# A minibinder against NrdH-redoxin from Thalassomonas

Target sequence: MNKSLVNSSLYLTAIALITLWSYNAQADERIHARGTYGNYSSFGVTDDLPVVVYTASWCDACTELMAFLQQQKVAFKAVDIGKDPAAARLLKAKHLRSLPVIIIKNTLLQGFSKSTVTRKLRELKPGKL

Starting binder: QDLEFYLPKGDDGEANLRIVKVSKNPNAEIEFFVREVTVDGKTYVIVDLTVYDGDDVTRREYVYELTKNGLKLVLMRYEDSNGNVHEIPYDVQ

Co-folded model of the target and the binder:
Amino acid sequence: MNKSLVNSSLYLTAIALITLWSYNAQADERIHARGTYGNYSSFGVTDDLPVVVYTASWCDACTELMAFLQQQKVAFKAVDIGKDPAAARLLKAKHLRSLPVIIIKNTLLQGFSKSTVTRKLRELKPGKL
Amino acid sequence: QDLEFYLPKGDDGEANLRIVKVSKNPNAEIEFFVREVTVDGKTYVIVDLTVYDGDDVTRREYVYELTKNGLKLVLMRYEDSNGNVHEIPYDVQ
């Protein structure tokens, strides 16, 4: 093993312990963002309607998200997967298991984080929706 | 191509984290997972990226230490499309 790999192994061990420990050993962990960047026109996003949310009636976080978007005066489309089997199949095919699924232009977020959504909405400013 | 994250920094507002040149392909899909982990009173921000560029899948992991002066990159790990992993330690404190 060369000297570069030995030095990397020290930092890899520290990183592995941090990530493994936080995942398996109840370290204090906060998730700031989880999602993808890409083209989400298949989810219903257009230039005129850049915010689309996938929801279900049983999803408390979805209700909170929609109330937040309304408070922020953001125009959005809500897709209820309980009433739209094609939407439910789309999420399943994309392995999107957490609701809400939030699309803002080219960003897809899983789960509602008020701070993350707020920051992504700033990128739409001045968002005349 | 570039990714930008704004992270809460306790009572001191926001820490801006910008990761440049993630992909040259504007059609590449980029999966991201950003988390904060506190271990023994030290806080780290971990950014995991997976880039899907056609059949090429590459992965990057950035580890930042949260200091009173902001985020300091301490490790970057890169996995190329063949599965080879390259690790680059930065600024050990």
């Amino acid at each position: 093993m060369n000297k570069s790999l030995v030095n990397s192994s020290l930092y890899l061990t520290a990183i592995a312990l941090i990530t493994l420990w936080s995942y398996n050993a109840q370290a204090d962990e906060r998730i700031h963002a989880r999602g993808t960047y890409g083209n989400y026109s298949s989810f219903g996003v257009t230039d005129d309607l850049p915010v689309v949310v996938y929801t279900a009636s049983w999803c408390d976080a979805c209700t909170e998200l929609m109330a937040f978007l309304q408070q922020q005066k953001v125009a959005f489309k809500a897709v209820d997967i309980g009433k739209d089997p094609a939407a439910a199949r789309l999420l399943k095919a994309k392995h999107l298991r957490s609701l809400p699924v939030i699309i803002i232009k080219n960003t897809l977020l899983q789960g509602f984080s008020k701070s993350t959504v707020t920051r992504k909405l700033r990128e739409l400013k001045p968002g005349k929706l | 191509q570039d990714l930008e994250f704004y992270l809460p920094k306790g009572d001191d507002g926001e820490a801006n984290l910008r990761i440049v040149k993630v992909s040259k392909n504007p059609n590449a899909e980029i999966e991201f997972f950003v988390r904060e982990v506190t271990v023994d009173g030290k806080t780290y921000v971990i950014v995991d990226l997976t880039v899907y560029d056609g059949d090429d899948v590459t992965r990057r992991e950035y580890v930042y230490e949260l200091t009173k002066n902001g985020l300091k990159l301490v490790l970057m790990r890169y996995e190329d499309s063949n599965g080879n992993v390259h690790e680059i330690p930065y600024d050990v404190q």

Nothing here was measured: every structure and every effect on binding is a prediction.

## The binder's loops and third strand

Trial 1 combined A15I and F33E, and bearing these swaps the binder was predicted to bind much more strongly. Loop residue A15 had made no steady contact, whereas I15 packed against target H32 and hydrogen-bonded to it through the backbone. On the third strand, F33 had lain against target I31 and R34, and E33 formed a salt bridge with that arginine. The pose shifted, bringing binder E14 to target R30 and H32 while binder L3, Y6 and L7 lost contacts. Either swap could have driven the gain, and the pair became the parent.

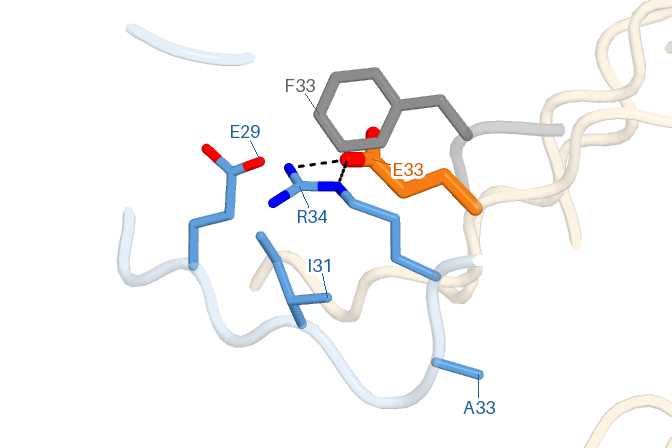
F33E near target I31 and R34, with the old side chain gray, the new one orange and target residues blue. Here and below, any dashes link polar atoms that lie close in one sampled model; the discussion ignores those that don't recur across predictions.

With I15S, D40H and Y44R in trial 2, the modelled binder held the target less firmly than the parent. S15 lost both interactions with target H32, position 40 stayed out of contact, and R44 only grazed target S22. The pose moved, and binder E14 lost its partners. Serine may have been too small to anchor the loop, though it was not tested alone.

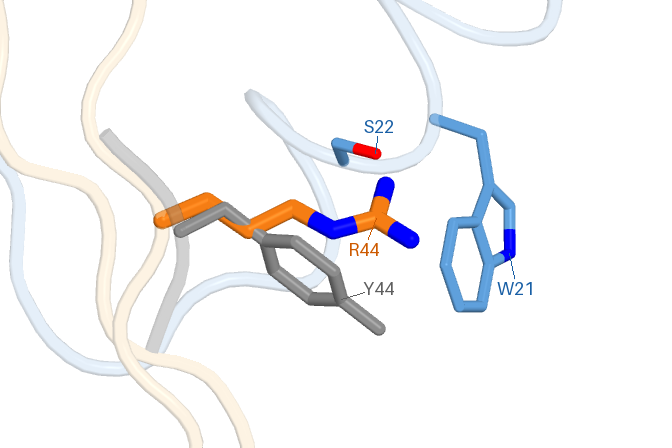
Y44R beside target W21 and S22.

With V39A, D40M and V63L in place in trial 3, predicted binding was about the same. Binder V39 had brushed target W21 and A27, while A39 packed against W21. L63 newly reached the target's helical I18, and M40 found no partner. The added nonpolar contact brought no evident benefit, and the parent stayed.

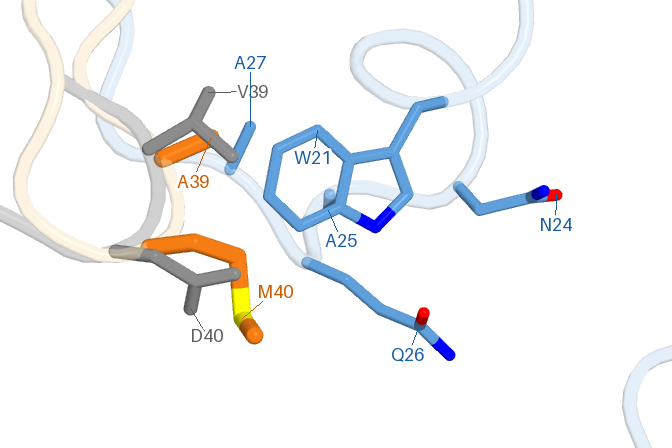
V39A and D40M near target W21 and A27.

In trial 4, the binder bearing E29V, I30W and T38K was predicted to engage the target far less tightly. No reliable pose emerged. In the parent, binder E29 had hydrogen-bonded to target Y40, while I30 and T38 paired backbone to backbone with target Y37 and D28. Both ends of this strand pairing were altered at once, so no single swap could be blamed.

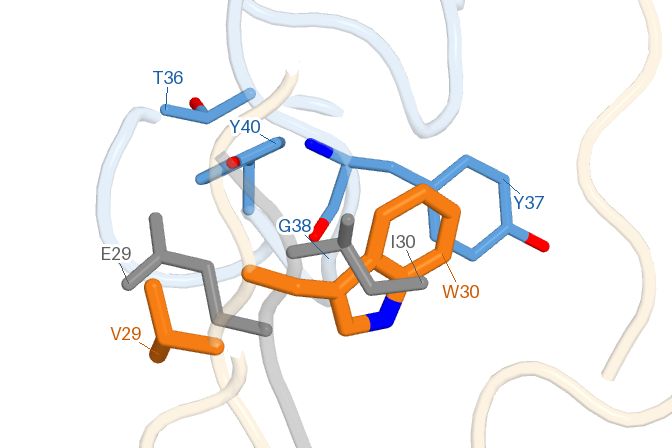
I30W and E29V, laid onto the parent's pose, near target T36, Y37 and Y40.

The variant in trial 5, with I30Y, E33A and E87D, would be expected to bind much more weakly. Y30 kept the backbone bond to target Y37 and added packing against it, but alanine at 33 gave up the salt bridge to target R34. Position 87 was out of contact in both forms. The missing charge pair was a plausible cause, as was the extra bulk at 30.

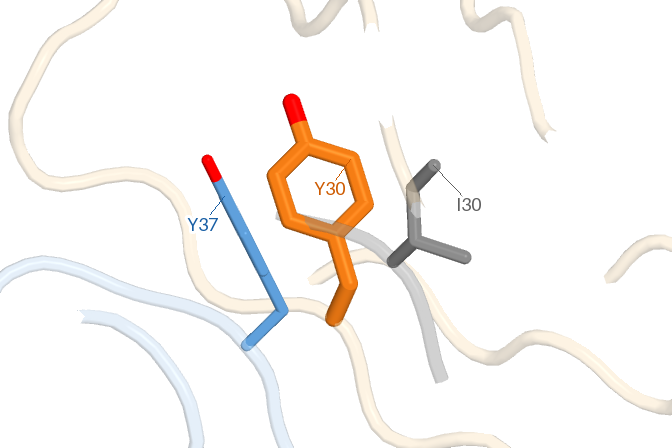
I30Y beside target Y37.

## Around target Y37 and the edge of the interface

With I19Y alone in trial 6, computed binding weakened sharply. I19, on the binder's second strand, had packed against target Y37, but the tyrosine made no steady contact. The pose shifted, and binder E14 and I15 lost their bonds to target H32. The larger ring probably could not fit where isoleucine had.

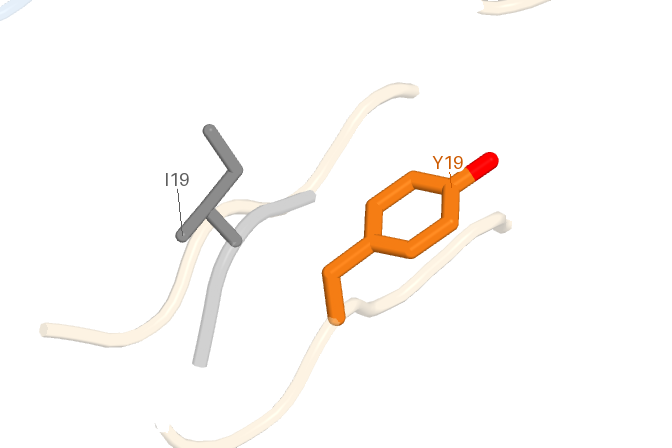
I19Y, with the old binder laid onto the new pose and no target residue close enough to draw.

Bearing L17F, I30A and E87D in trial 7, the binder was predicted to bind far less strongly. Binder L17 had made a backbone hydrogen bond to target K120, whereas F17 lay against target A33. A30 retained the backbone bond to target Y37, and D87 remained out of contact. The pose moved, costing binder E14 and E29 contacts. The ring at 17 or the trimmed side chain at 30 may have unsettled the fit.

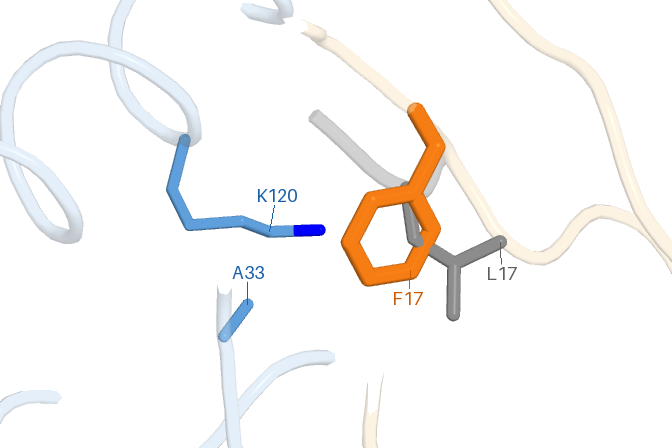
L17F near target A33 and K120, with the old binder laid onto the new pose.

With I88T in trial 8, the modelled binder held the target about as firmly as before. Neither residue at this seventh-strand position made steady contact, which probably explained the tolerance, although binder R35 lost its packing against target I31. The swap was not kept.

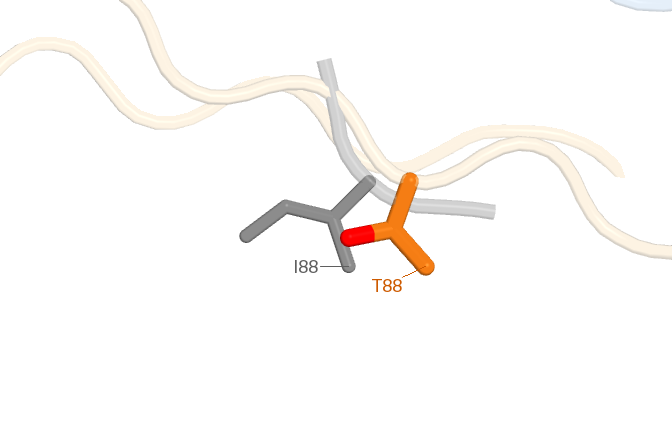
I88T, with the old binder laid onto the new pose and no target residue within drawing range.

## Along the paired strands

With E14N, F32I and R35H in place in trial 9, predicted binding was far weaker, and no dependable pose was found. In the parent, binder E14 and R35 had formed salt bridges with target R30 and E29, respectively, while F32 covered the target strand from A33 to Y37. Losing charge pairs and a broad aromatic surface together was probably too much.

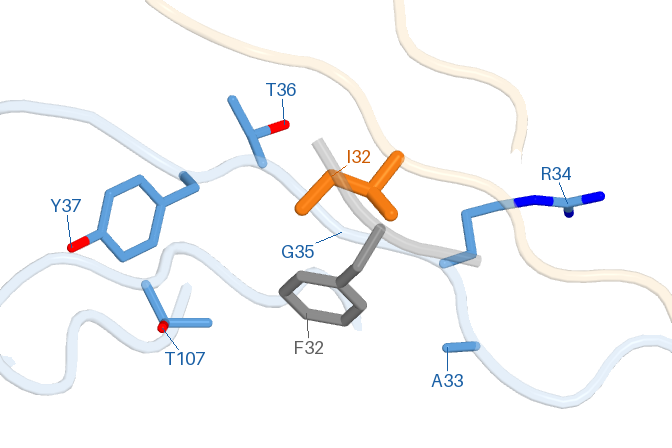
F32I against target A33 through Y37 and T107.

In trial 10, the binder bearing I30V was predicted to engage the target more tightly. Valine, a carbon shorter but still beta-branched and well suited to a strand, kept the backbone bond to target Y37. Binder E14 gained packing against target H32, while I15 and R35 lost some packing. These contacts did not clearly explain the gain. This variant became the parent.

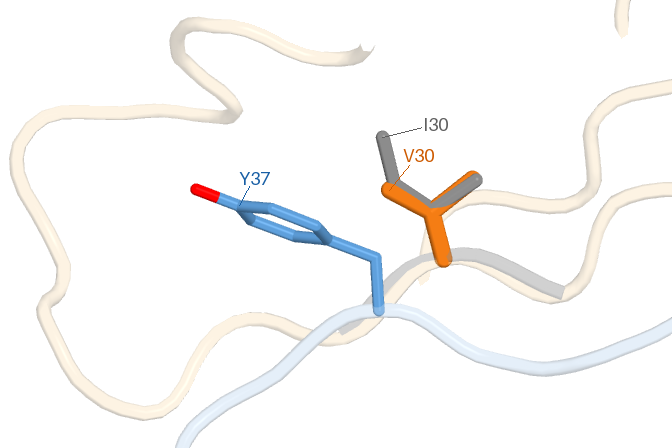
I30V beside target Y37, with the old binder laid onto the new pose.

One would expect the trial 11 variant, with I19T and A28R, to bind much more weakly. It could not be placed on the target with confidence. Binder I19 had rested against target Y37, and A28 had skimmed Y37 and G38. Alongside I19Y, this suggested that position 19 needed a mid-sized nonpolar side chain, although the long arginine at 28 could also have interfered.

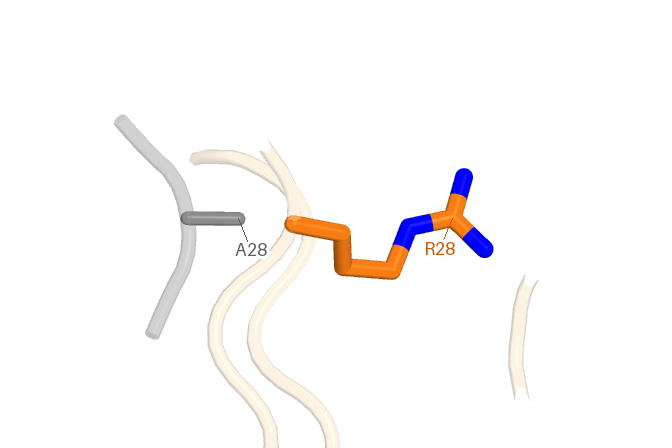
A28R, with no target residue near enough to be drawn.

With V30I, E33S and V34I in trial 12, predicted binding weakened. I30 packed against target Y37, and I34 preserved valine's backbone bonds to target H32 and A33. S33, however, lost the salt bridge to target R34. Undoing the favorable swap at 30 and removing that charge could both have contributed.

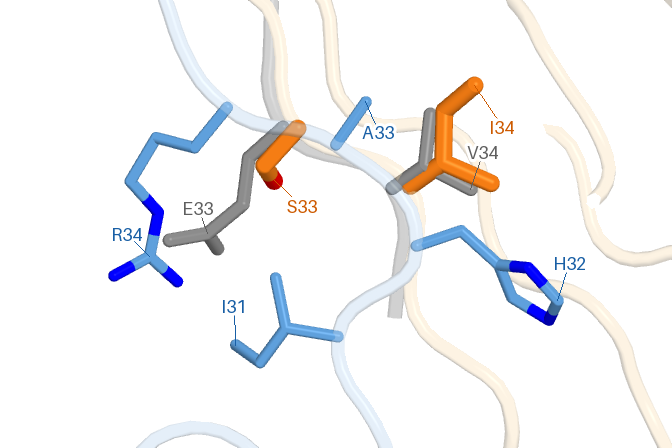
V34I and E33S along target I31, H32, A33 and R34.

Bearing only E29D in trial 13, the binder was predicted to bind far less strongly. Binder E29 had packed against target T36 and hydrogen-bonded to target Y40, while D29 merely brushed target Y37, G38 and N39. Since the charge was unchanged, the loss pointed to reach: aspartate was probably a methylene too short.

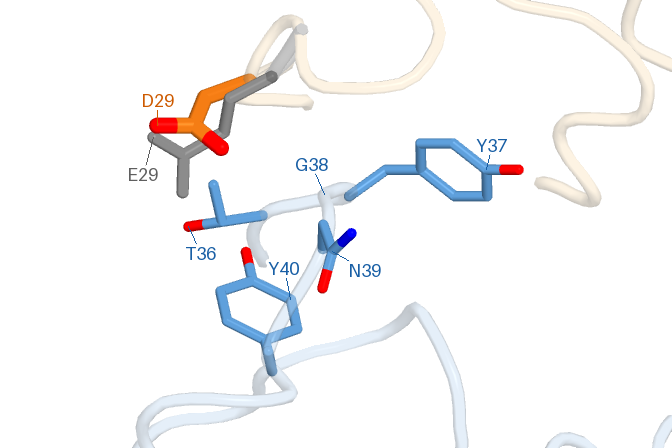
E29D near target T36 through Y40.

## The central strand and the flanking helices

With L17I, F32Y and P89E in trial 14, the modelled binder held the target more firmly. I17 kept the backbone bond to target K120. Y32 preserved the backbone bond to target G35 and the packing from A33 to T36, though not the contact with T107. E89 lay against target Y11, as proline had. Elsewhere, binder N27 gained a hydrogen bond to target N39, and I15 and R35 recovered their packing. The gain could not be assigned to one swap, and all three entered the parent.

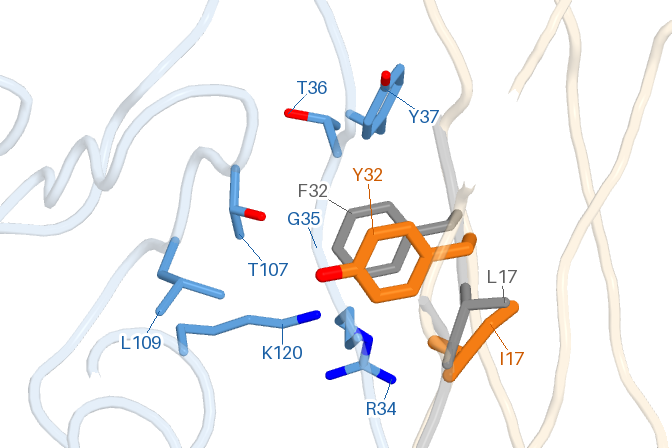
F32Y and L17I near target R34, G35, T36 and K120.

With E89M in place in trial 15, predicted binding was essentially unchanged. Methionine spread the contact from target Y11 to S8 and L12, and binder R35 gained a hydrogen bond to target S22. As in trial 3, more packing on this helical stretch did not seem to help, so E89 stayed.

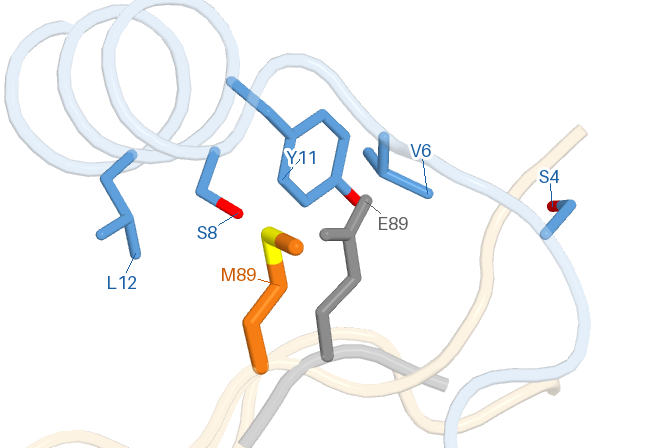
E89M beside target S8, Y11 and L12.

In trial 16, the binder bearing E14S, Y32L and E33R was predicted to engage the target far less tightly, with no credible pose. Binder E14 had only lightly touched the target in this parent. Leucine removed the ring lying along the target strand, and arginine put a positive charge where E33 had paired with target R34. Lost packing and repulsion were both plausible causes.

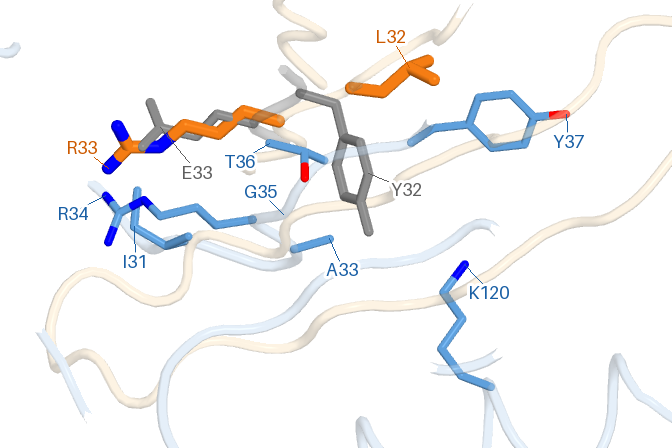
Y32L and E33R, laid onto the parent's pose, near target I31, R34, G35 and T36.

## What the target wants

The best design came from trial 14 and carried A15I, L17I, I30V, F32Y, F33E and P89E. It was predicted to bind far more strongly than the start, with a confidently modelled interface.

Final binder: QDLEFYLPKGDDGEINIRIVKVSKNPNAEVEYEVREVTVDGKTYVIVDLTVYDGDDVTRREYVYELTKNGLKLVLMRYEDSNGNVHEIEYDVQ

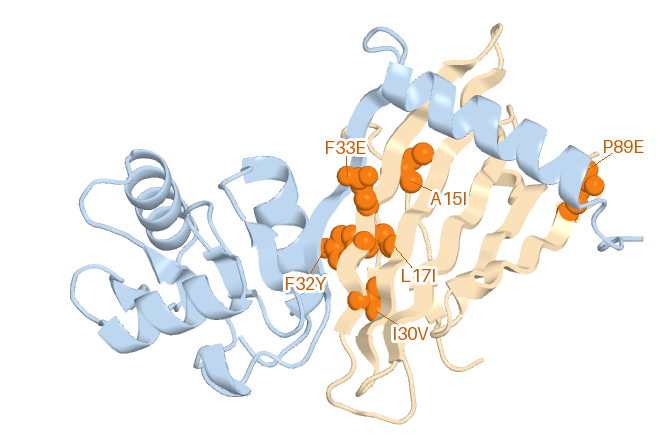
The final complex, with the target pale blue, the binder pale orange and side chains that differ from the start as orange spheres.

The predictions favor a binder strand that pairs with target D28 through Y37, using the backbone of positions 30, 32, 34, 36 and 38. Single swaps gave the clearest preferences: glutamate at 29 to reach target Y40, valine over isoleucine at 30, and isoleucine over tyrosine at 19, against target Y37.

Combined swaps more tentatively favor an aromatic ring at 32, glutamate at 33 opposite target R34, isoleucine at 15 against target H32, and a branched aliphatic residue at 17 near target K120. The final model also paired binder R35 with target E29, and binder D11 and D12 with target R122 and R119, though none of these was tested alone.

The predictions argue against shortening E29, placing rings at 17, 19 or 30, removing the ring at 32, and neutralizing or reversing the charge at 33. Extra nonpolar contact with the target helix around Y11 and I18 brought no predicted gain.